# Editing a nanobody against a HigA family antidote protein

Target, an addiction module antidote protein of the HigA family from Paracoccaceae: MLQTLNSPTITEALDPVHPGEVLAEEFLAPKGLSAAALARHIGVPANRVSEIVAGRRAITGDTALRLAAAFGTSAEFWMGLQMRWELAVAARRGVGEVGPL

Starting nanobody: QVQLVESGGGLVQPGGSLRLSCAASGFSVRLNDMYWVRQAPGKGPEWLSHMDFFFGSIKYTDSVKGRFTISRDNAKNTLYLQMNSLKPDDTAVYYCVADRRFLGRPSYWGQGTQVTVSS

The two are predicted to dock like this:
């Protein structure tokens, strides 16, 4: 895959994306699928999916496995989006000065 | 229907500037890997800049780093390439590319816009 550029240096960070936005816009919307319908299909309470879509709830490993099964992605795709979101939020808040040991 | 439409190309003198636009429809530029690619006559494609969705980063090839800036307007669903300090070697057809294979979907290319840098 020749998607990698010659320069390895990251020059600018983009605004973070909550995994719920990806779920809503790239998975639910194209299929005309509601959060409630997805929740029924994957066997979870309706509010779990709706809160994820709203950006109020994290994707857990359990949810990631269920989404992977439903949409044919890897579970790692969903957990990666969640990991990146959590790191971005924590970085904005800051962790103070923490030096290497 | 997925579509990418480039615009903003034209004839410019060396040292000049142009801003290319890529209007996207059928998907969100915010949620996809986006690239600018150029192809000069008789040469293979050169991948210039990458707005990486998953890692949230922007990268440039060395030949354009410091002169070109990729950006986007999420409200207009449009990707941009600001090109400064243009050189005759920048003469090419410039393409906007959406790589959606990470999401299990095909990649799309626009039709391209011609940029000519000449005295």
């Amino acid at each position: 895959m020749l998607q990698t550029l010659n320069s390895p240096t990251i020059t600018e960070a983009l605004d973070p994306v909550h995994p719920g936005e990806v779920l809503a816009e790239e998975f639910l919307a194209p299929k005309g699928l509601s959060a409630a319908a997805l929740a029924r299909h994957i066997g979870v309470p309706a509010n779990r999916v709706s809160e994820i879509v709203a950006g109020r709830r994290a994707i857990t490993g359990d949810t990631a496995l269920r989404l992977a099964a439903a949409f044919g992605t890897s579970a790692e795709f969903w957990m990666g989006l969640q990991m990146r979101w959590e790191l971005a939020v924590a970085a904005r808040r800051g962790v103070g000065e923490v030096g290497p040991l | 229907q997925v579509q990418l439409v480039e615009s903003g190309g034209g004839l410019v003198q060396p040292g000049g500037s142009l801003r290319l636009s890529c209007a996207a429809s059928g998907f969100s530029v915010r949620l996809n890997d986006m690239y600018w690619v150029r192809q000069a006559p008789g040469k293979g494609p050169e991948w210039l800049s990458h707005m990486d969705f998953f890692f949230g980063s922007i990268k440039y090839t060395d030949s354009v780093k410091g002169r070109f800036t990729i950006s986007r307007d999420n409200a207009k669903n449009t990707l941009y390439l600001q090109m400064n300090s243009l050189k005759p070697d920048d003469t090419a057809v410039y393409y906007c590319v959406a790589d959606r294979r990470f999401l299990g979907r095909p990649s799309y290319w626009g039709q391209g816009t011609q940029v000519t840098v000449s005295s």

The site spans the target's extended segment from Leu5 to Val17, a helix carrying Glu21, Val22, Glu25, Glu26 and Phe27, and a loop and helix running from Gly72 to Ala88. Numbering is sequential along each chain, without an antibody scheme.

All structures and outcomes here are computed predictions, not experimental measurements. Each variant is built on and compared with the working design, the best so far, which is initially the starting nanobody.

## Tyr35Arg and Arg105Leu

Relative to the working design, Tyr35Arg with Arg105Leu is predicted to bind worse. Binder Arg105, in CDR3, forms a salt bridge with target Glu26 that leucine cannot make, while binder Tyr35 has no stable contact. The variant cannot be placed reliably on the target, so the cause remains uncertain.

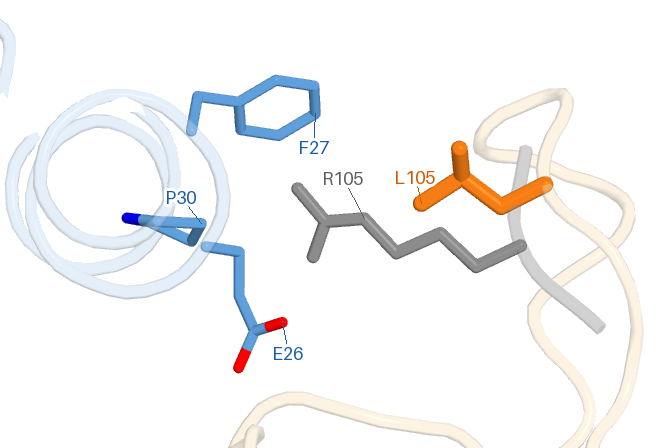
Binder edit Arg105Leu, with the old side chain gray, the new one orange, and target Glu26, Phe27 and Pro30 blue. Dashes in these pictures mark polar contacts in a single prediction; a bond that most other predictions lack is treated as absent in the text.

## Phe54Ala, Ser57Thr and Gly104Ser

With Phe54Ala, Ser57Thr and Gly104Ser, predicted binding improves, and all three edits enter the working design. In CDR2, Phe54 lies against target Gly80 and Leu81, whereas Ala54 rests on target Arg84. Binder Thr57 meets target Ile10, and position 104 still makes no lasting contact.

The pose shifts, giving up some CDR1 contacts while binder Asp33 and Asp52 gain salt bridges to target Arg84. The smaller alanine may permit this seating, although no edit is tested alone.

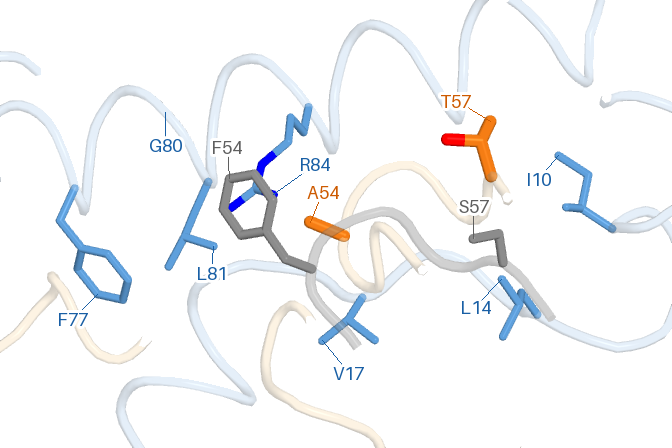
Binder edits Phe54Ala and Ser57Thr with target Ile10, Gly80, Leu81 and Arg84.

## Asp33Glu and Gly56Leu

The variant carrying Asp33Glu and Gly56Leu is modelled to bind less strongly than the working design. Binder Leu56 adds nonpolar contact with target Leu14 and Pro16, but the pose moves and binder positions 33 and 52 both lose their salt bridges to target Arg84. Keeping the negative charge is apparently insufficient to preserve that pairing.

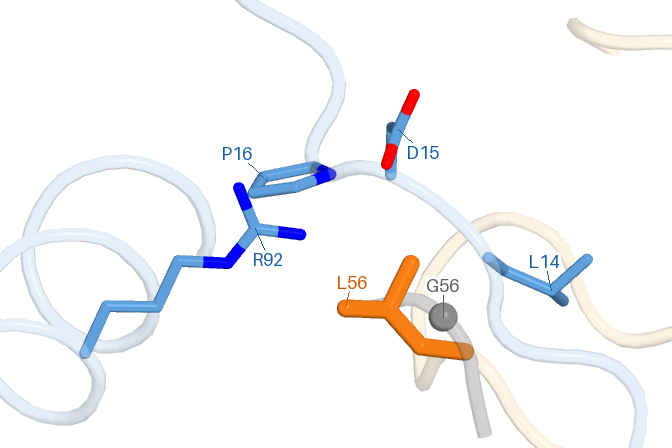
Binder edit Gly56Leu beside target Leu14, Asp15, Pro16 and Arg92.

## Thr57Leu and Leu103Gln

Thr57Leu with Leu103Gln gives about the same predicted affinity, and the working design is unchanged. Binder Leu57 only grazes target Ile10, where threonine packed, and binder Gln103 brushes target Gly72 and Thr73, where leucine had no consistent contact. Both positions seem to tolerate some variation.

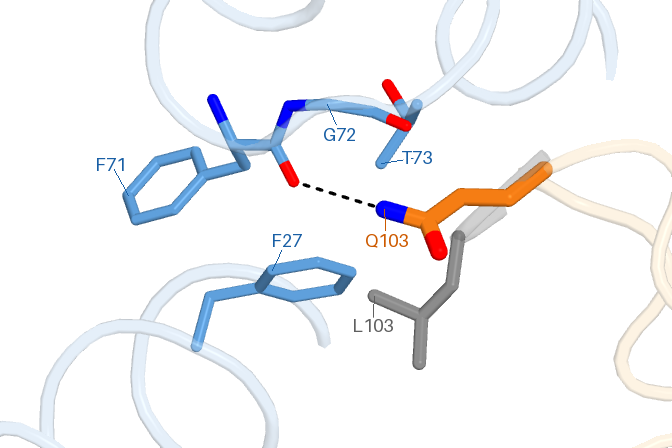
Binder edit Leu103Gln near target Phe27, Gly72 and Thr73.

## Arg30Lys and Thr57Tyr

If Arg30Lys and Thr57Tyr are tested together, they are expected to come out behind the working design. Both positions keep their target partners, through a salt bridge to Glu21 and packing against Ile10, respectively. Elsewhere, the salt bridges to target Arg84 disappear and binder Phe53 leaves target Val17, suggesting an indirect cost.

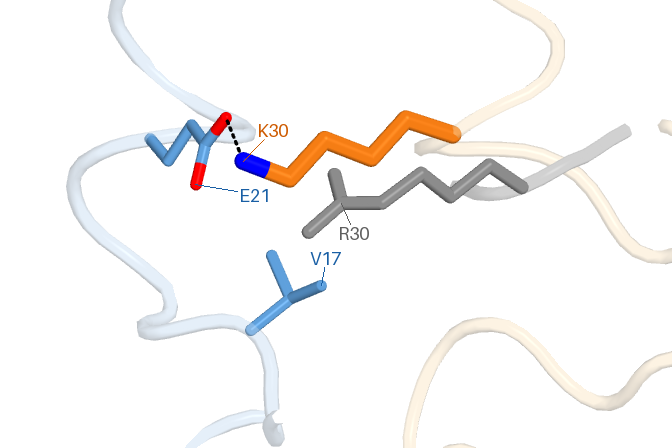
Binder edit Arg30Lys with target Val17 and Glu21.

## Phe102Pro and Arg105Phe

Following Phe102Pro and Arg105Phe, computed affinity increases, and both CDR3 edits are carried forward. Binder Phe102 contacts target Phe27, Thr73 and Phe77; proline retains only Phe77, and binder Phe105 just reaches target Gly72. New hydrogen bonds join binder Asn32 to target Glu26 and the binder Leu103 backbone to target Ser74. Proline restricts backbone motion and may hold the loop in a useful shape, though its contribution is not isolated.

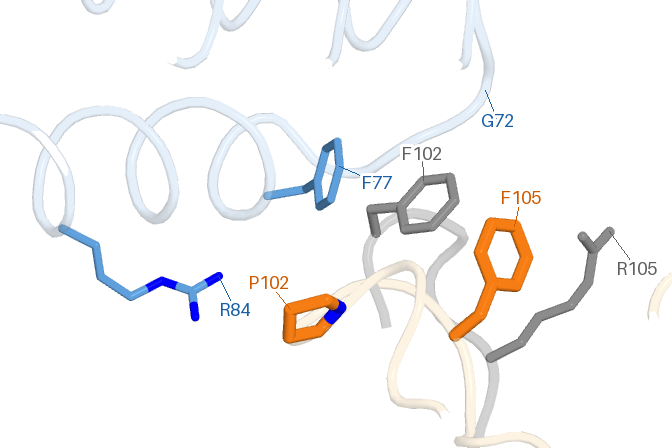
Binder edits Phe102Pro and Arg105Phe near target Gly72, Phe77 and Arg84, with the old binder overlaid on the new pose.

## Phe55Glu and Ile58Leu

Compared with the working design, Phe55Glu with Ile58Leu is predicted to bind worse. Binder Phe55 covers target Arg84, Leu87 and Ala88, while glutamate keeps only Arg84, perhaps because a charged group suits the two nonpolar residues poorly. Binder Leu58 still packs along the target strand but lacks isoleucine's backbone hydrogen bond to target Glu12. The salt bridges to target Arg84 also break.

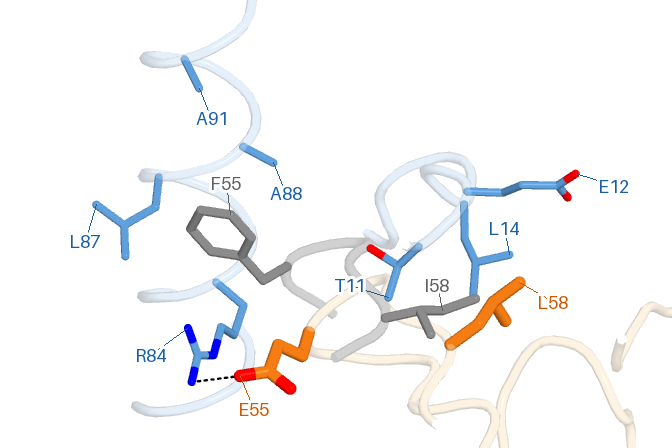
Binder edits Phe55Glu and Ile58Leu with target Glu12, Leu14, Arg84, Leu87 and Ala88.

## Ile58Leu and Pro106Gly

With Ile58Leu and Pro106Gly, modelled binding deteriorates. Binder Leu58 again lacks the backbone bond to target Glu12. Neither residue at binder position 106 holds a target contact, but the pose shifts and CDR3 loses contacts with target Phe27, Ser74 and Phe77. A more flexible loop, poorer strand pairing or both could be responsible.

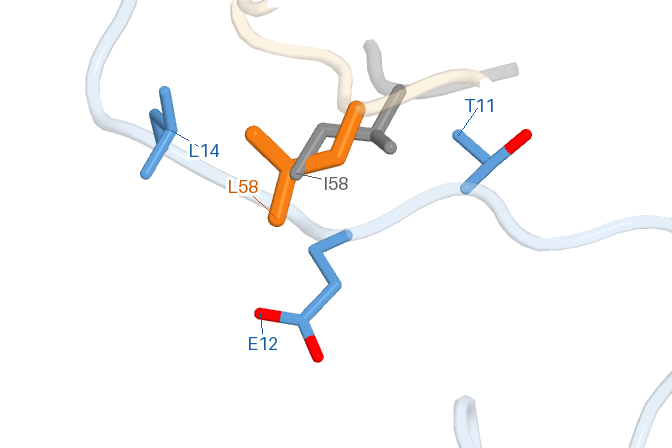
Binder edit Ile58Leu alongside target Thr11, Glu12 and Leu14.

## Ser28Thr, Ser104Gly and Phe105Leu

The variant combining Ser28Thr, Ser104Gly and Phe105Leu is predicted to bind far less strongly than the working design. In CDR1, Thr28 gains hydrogen bonds to target Glu26. However, binder Ser104 by now hydrogen-bonds to the backbone of target Ser74, and glycine has no hydroxyl to do so. Binder Leu105 makes no stable contact, and the backbone bond between binder Ala54 and target Val17 is lost. These losses plausibly outweigh the gain.

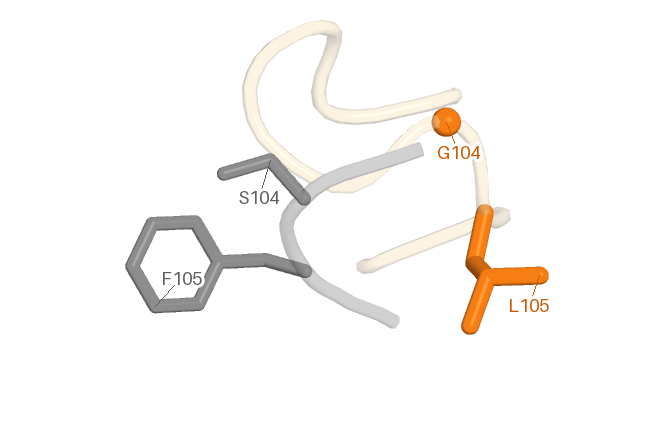
Binder edits Ser104Gly and Phe105Leu, with the old binder overlaid on the new pose and no target residue near enough to draw.

## Ala54Ile and Arg101Trp

Ala54Ile with Arg101Trp gives a large loss of predicted affinity. In the working design, Ala54 pairs its backbone with target Val17, and Arg101 lies against target Phe27 and Phe77. Both replacements add bulk at the interface, so crowding is possible, but no dependable model of the complex emerges to confirm it.

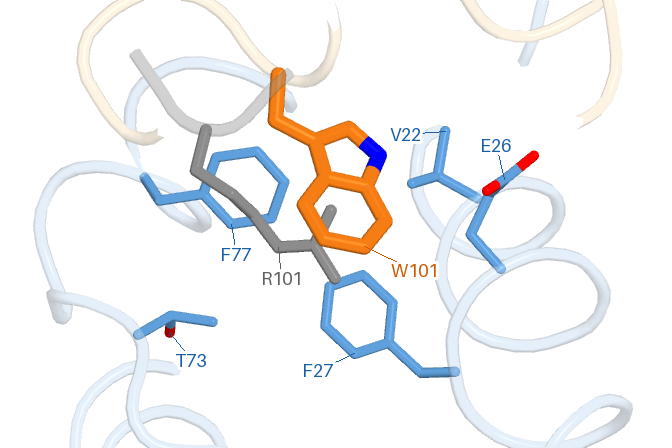
Binder edit Arg101Trp among target Val22, Glu26, Phe27, Thr73 and Phe77.

## Phe27Asn and Arg101Leu

If tested, the binder carrying Phe27Asn and Arg101Leu is expected to fall far behind the working design. The binder's own Phe27 only skims target Glu26, and asparagine loses that contact. Binder Leu101 keeps target Phe77 but exchanges target Phe27 for Gly80 and Arg84, while the binder Leu103 backbone releases target Ser74. Hydrophobic character at position 101 may be insufficient without suitable placement.

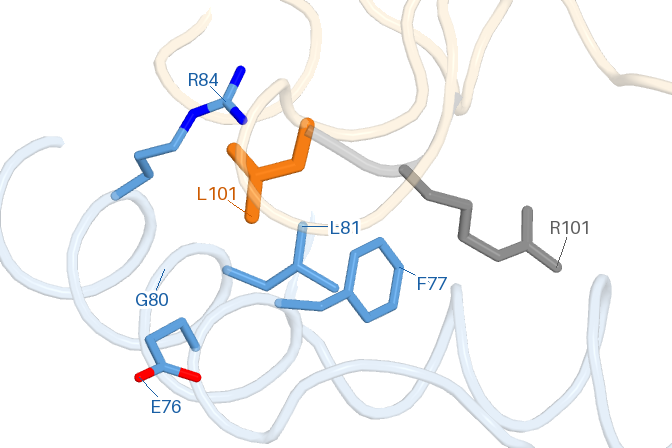
Binder edit Arg101Leu near target Phe77, Gly80 and Arg84, with the old binder overlaid on the new pose.

## Asp52Glu and Ile58Trp

After Asp52Glu and Ile58Trp, computed affinity decreases sharply. Binder Asp52 ordinarily pairs with target Arg84, and binder Ile58 sits against target Glu12 and Leu14. A longer acid and a much larger ring could disturb both CDR2 anchors, but the variant's placement is too uncertain to identify its contacts.

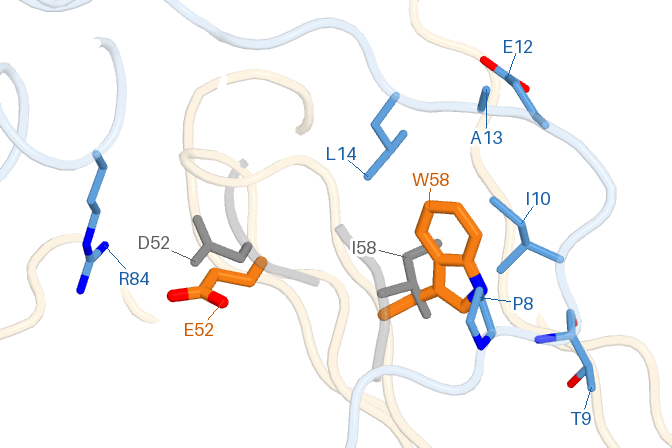
Binder edits Asp52Glu and Ile58Trp with target Ile10, Glu12, Leu14 and Arg84.

## Ala54Tyr and Phe55Ile

Relative to the working design, Ala54Tyr with Phe55Ile is predicted to bind far worse. Binder Tyr54 reaches target Glu76, Phe77, Gly80 and Leu81 but forfeits the backbone bond to target Val17. Binder Ile55 does not retain the packing on target Leu87 and Ala88. The pose shifts and the salt bridges to target Arg84 vanish. This resembles the starting design, suggesting that a ring at position 54 obstructs the preferred seating.

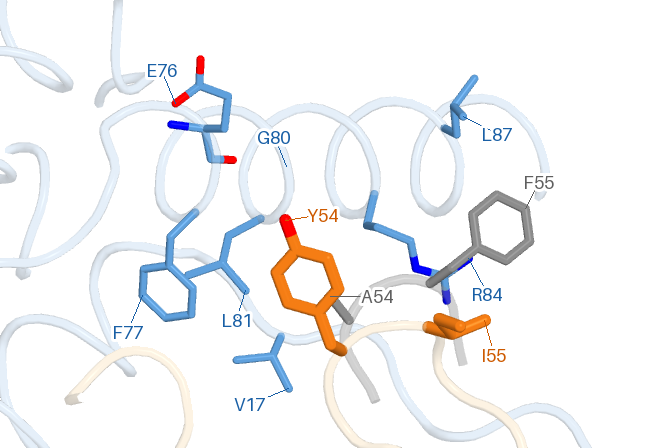
Binder edits Ala54Tyr and Phe55Ile with target Val17, Glu76, Phe77, Leu81, Arg84 and Leu87.

## Lys59Arg and Ser104Arg

With Lys59Arg and Ser104Arg, modelled binding deteriorates greatly. Binder Arg59 picks up target Pro8, where lysine had no persistent partner. Binder Arg104 loses serine's hydrogen bond to target Ser74, and neighbouring Leu103 disengages from target Ser74 and Glu76. A short hydroxyl side chain seems better matched to this loop than a long, charged one.

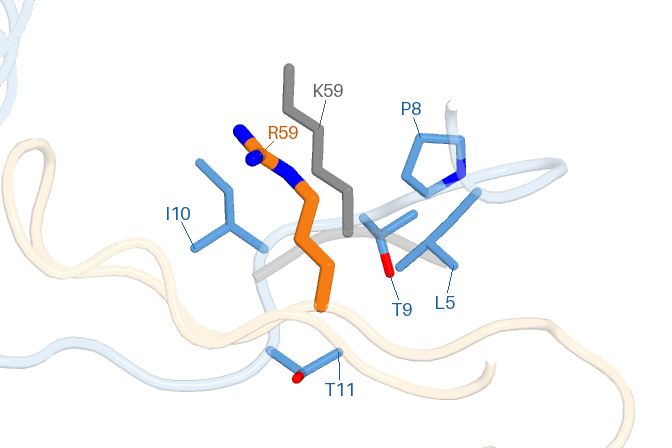
Binder edit Lys59Arg beside target Leu5, Pro8, Thr9 and Ile10.

## Phe27Trp and Ser28Lys

The variant with CDR1 edits Phe27Trp and Ser28Lys is predicted to bind much less strongly than the working design. Binder Trp27, like phenylalanine, hardly engages target Glu26. Binder Lys28 gains a salt bridge to target Glu25 and a backbone bond to Glu26, but binder Asn32, Lys65 and Arg101 each lose a contact. These changes do not readily explain so large a decline.

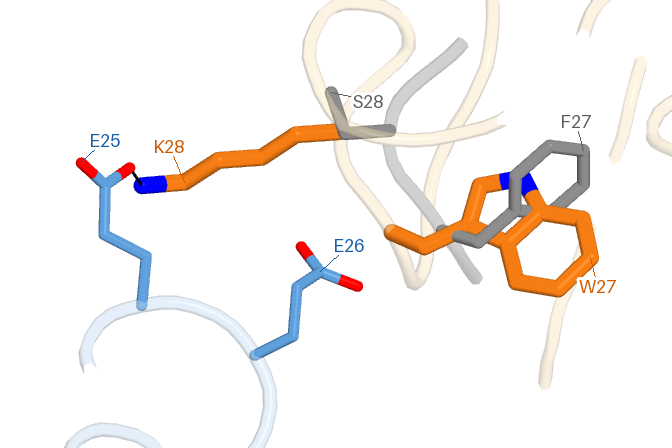
Binder edits Phe27Trp and Ser28Lys near target Glu25 and Glu26.

## Phe55Gln and Arg101Ile

Phe55Gln with Arg101Ile yields a predicted affinity gain, and both edits join the working design. Binder Gln55 preserves phenylalanine's packing against target Arg84, Leu87 and Ala88. Binder Ile101 keeps target Phe27 and Phe77 and adds Thr73, so a compact, uncharged side chain may suit this aromatic patch better than arginine. Hydrogen bonds to target Glu26, Ser74 and Arg92 are lost, however, and neither edit can be credited alone.

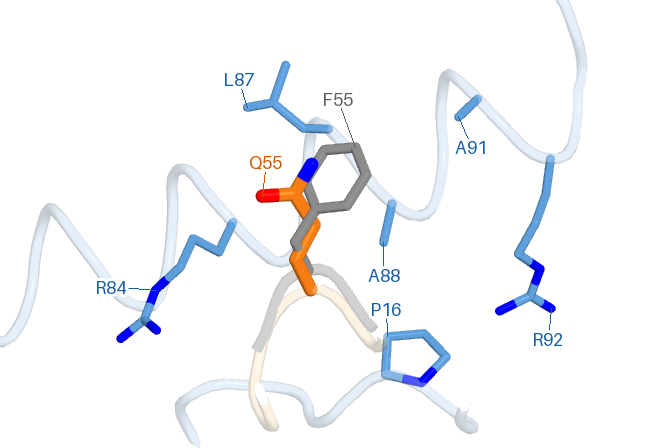
Binder edit Phe55Gln with target Arg84, Leu87, Ala88 and Arg92.

## Gln55Glu and Ile58Leu

If Gln55Glu and Ile58Leu are tested together, they are expected to trail the working design by a wide margin. Binder Glu55 again loses target Leu87 and Ala88, and binder Leu58 again lacks the backbone bond to target Glu12. Glutamate and glutamine are similar in shape, which points to charge as a possible problem at position 55. At position 58, isoleucine's beta branching may favor the extended backbone needed for strand pairing.

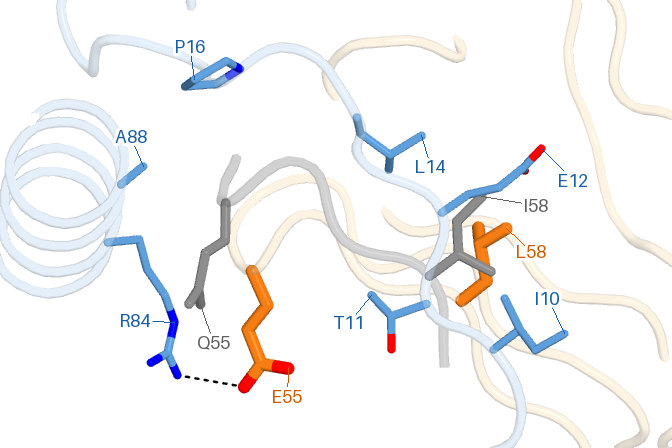
Binder edits Gln55Glu and Ile58Leu with target Glu12, Leu14, Arg84 and Ala88.

## Phe53Tyr and Leu103His

Following Phe53Tyr and Leu103His, computed affinity falls steeply. Binder Phe53 sits among target Val17, Val22 and Leu81, whereas tyrosine keeps only Leu81, possibly because its hydroxyl fits poorly in nonpolar surroundings. Binder His103 loses leucine's contact with target Glu76. The salt bridges to target Arg84 and the backbone bond to target Val17 also disappear.

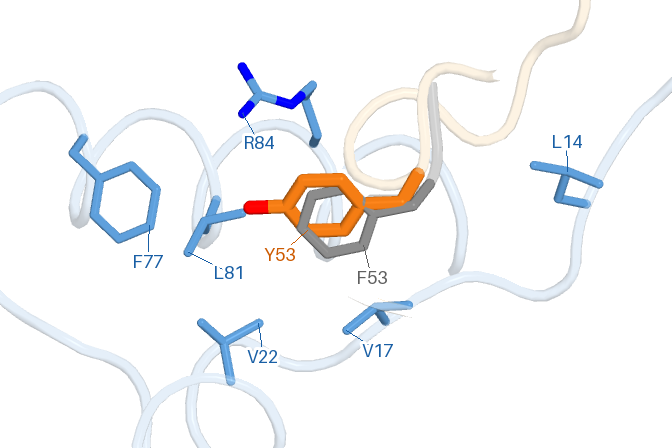
Binder edit Phe53Tyr among target Val17, Val22, Leu81 and Arg84.

## The final design and what the target favors

The best design overall carries Phe54Ala, Phe55Gln, Ser57Thr, Arg101Ile, Phe102Pro, Gly104Ser and Arg105Phe. It is predicted to bind far better than the starting nanobody, with a confidently modelled interface.

Final nanobody: QVQLVESGGGLVQPGGSLRLSCAASGFSVRLNDMYWVRQAPGKGPEWLSHMDFAQGTIKYTDSVKGRFTISRDNAKNTLYLQMNSLKPDDTAVYYCVADRIPLSFPSYWGQGTQVTVSS

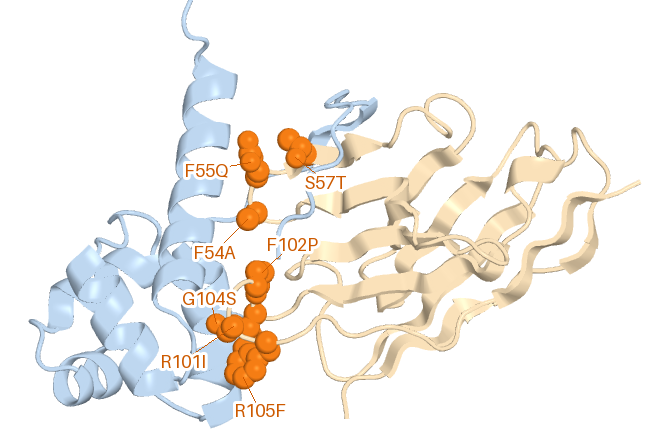
The final complex, with the target pale blue, the binder pale orange and side chains that differ from the start as orange spheres.

Because every variant combines edits, preferences at single positions are inferences. The predictions favor a CDR2 whose backbone at Ala54, Gly56 and Ile58 hydrogen-bonds to target Val17, Leu14 and Glu12, respectively. They favor a nonpolar ring at binder position 53, a small residue at 54, neutral glutamine at 55 and isoleucine at 58. Short acids at binder positions 33 and 52 engage target Arg84, and every variant seen to lose these salt bridges fares worse.

In CDR3, the predictions favor Ile101 and Pro102 against the patch around target Phe77, and the Ser104 hydroxyl beside target Ser74. On the target's acidic helix, binder Arg30 and Arg100 supply complementary charge, while binder Leu31 adds packing.

The binder edits to avoid, on these predictions, are longer acids at 33 or 52, tyrosine at 53, bulk at 54, glutamate at 55, leucine or tryptophan at 58 or 101, and glycine or arginine at 104. Extra contacts at the rim do not appear to compensate for disturbing the central ones.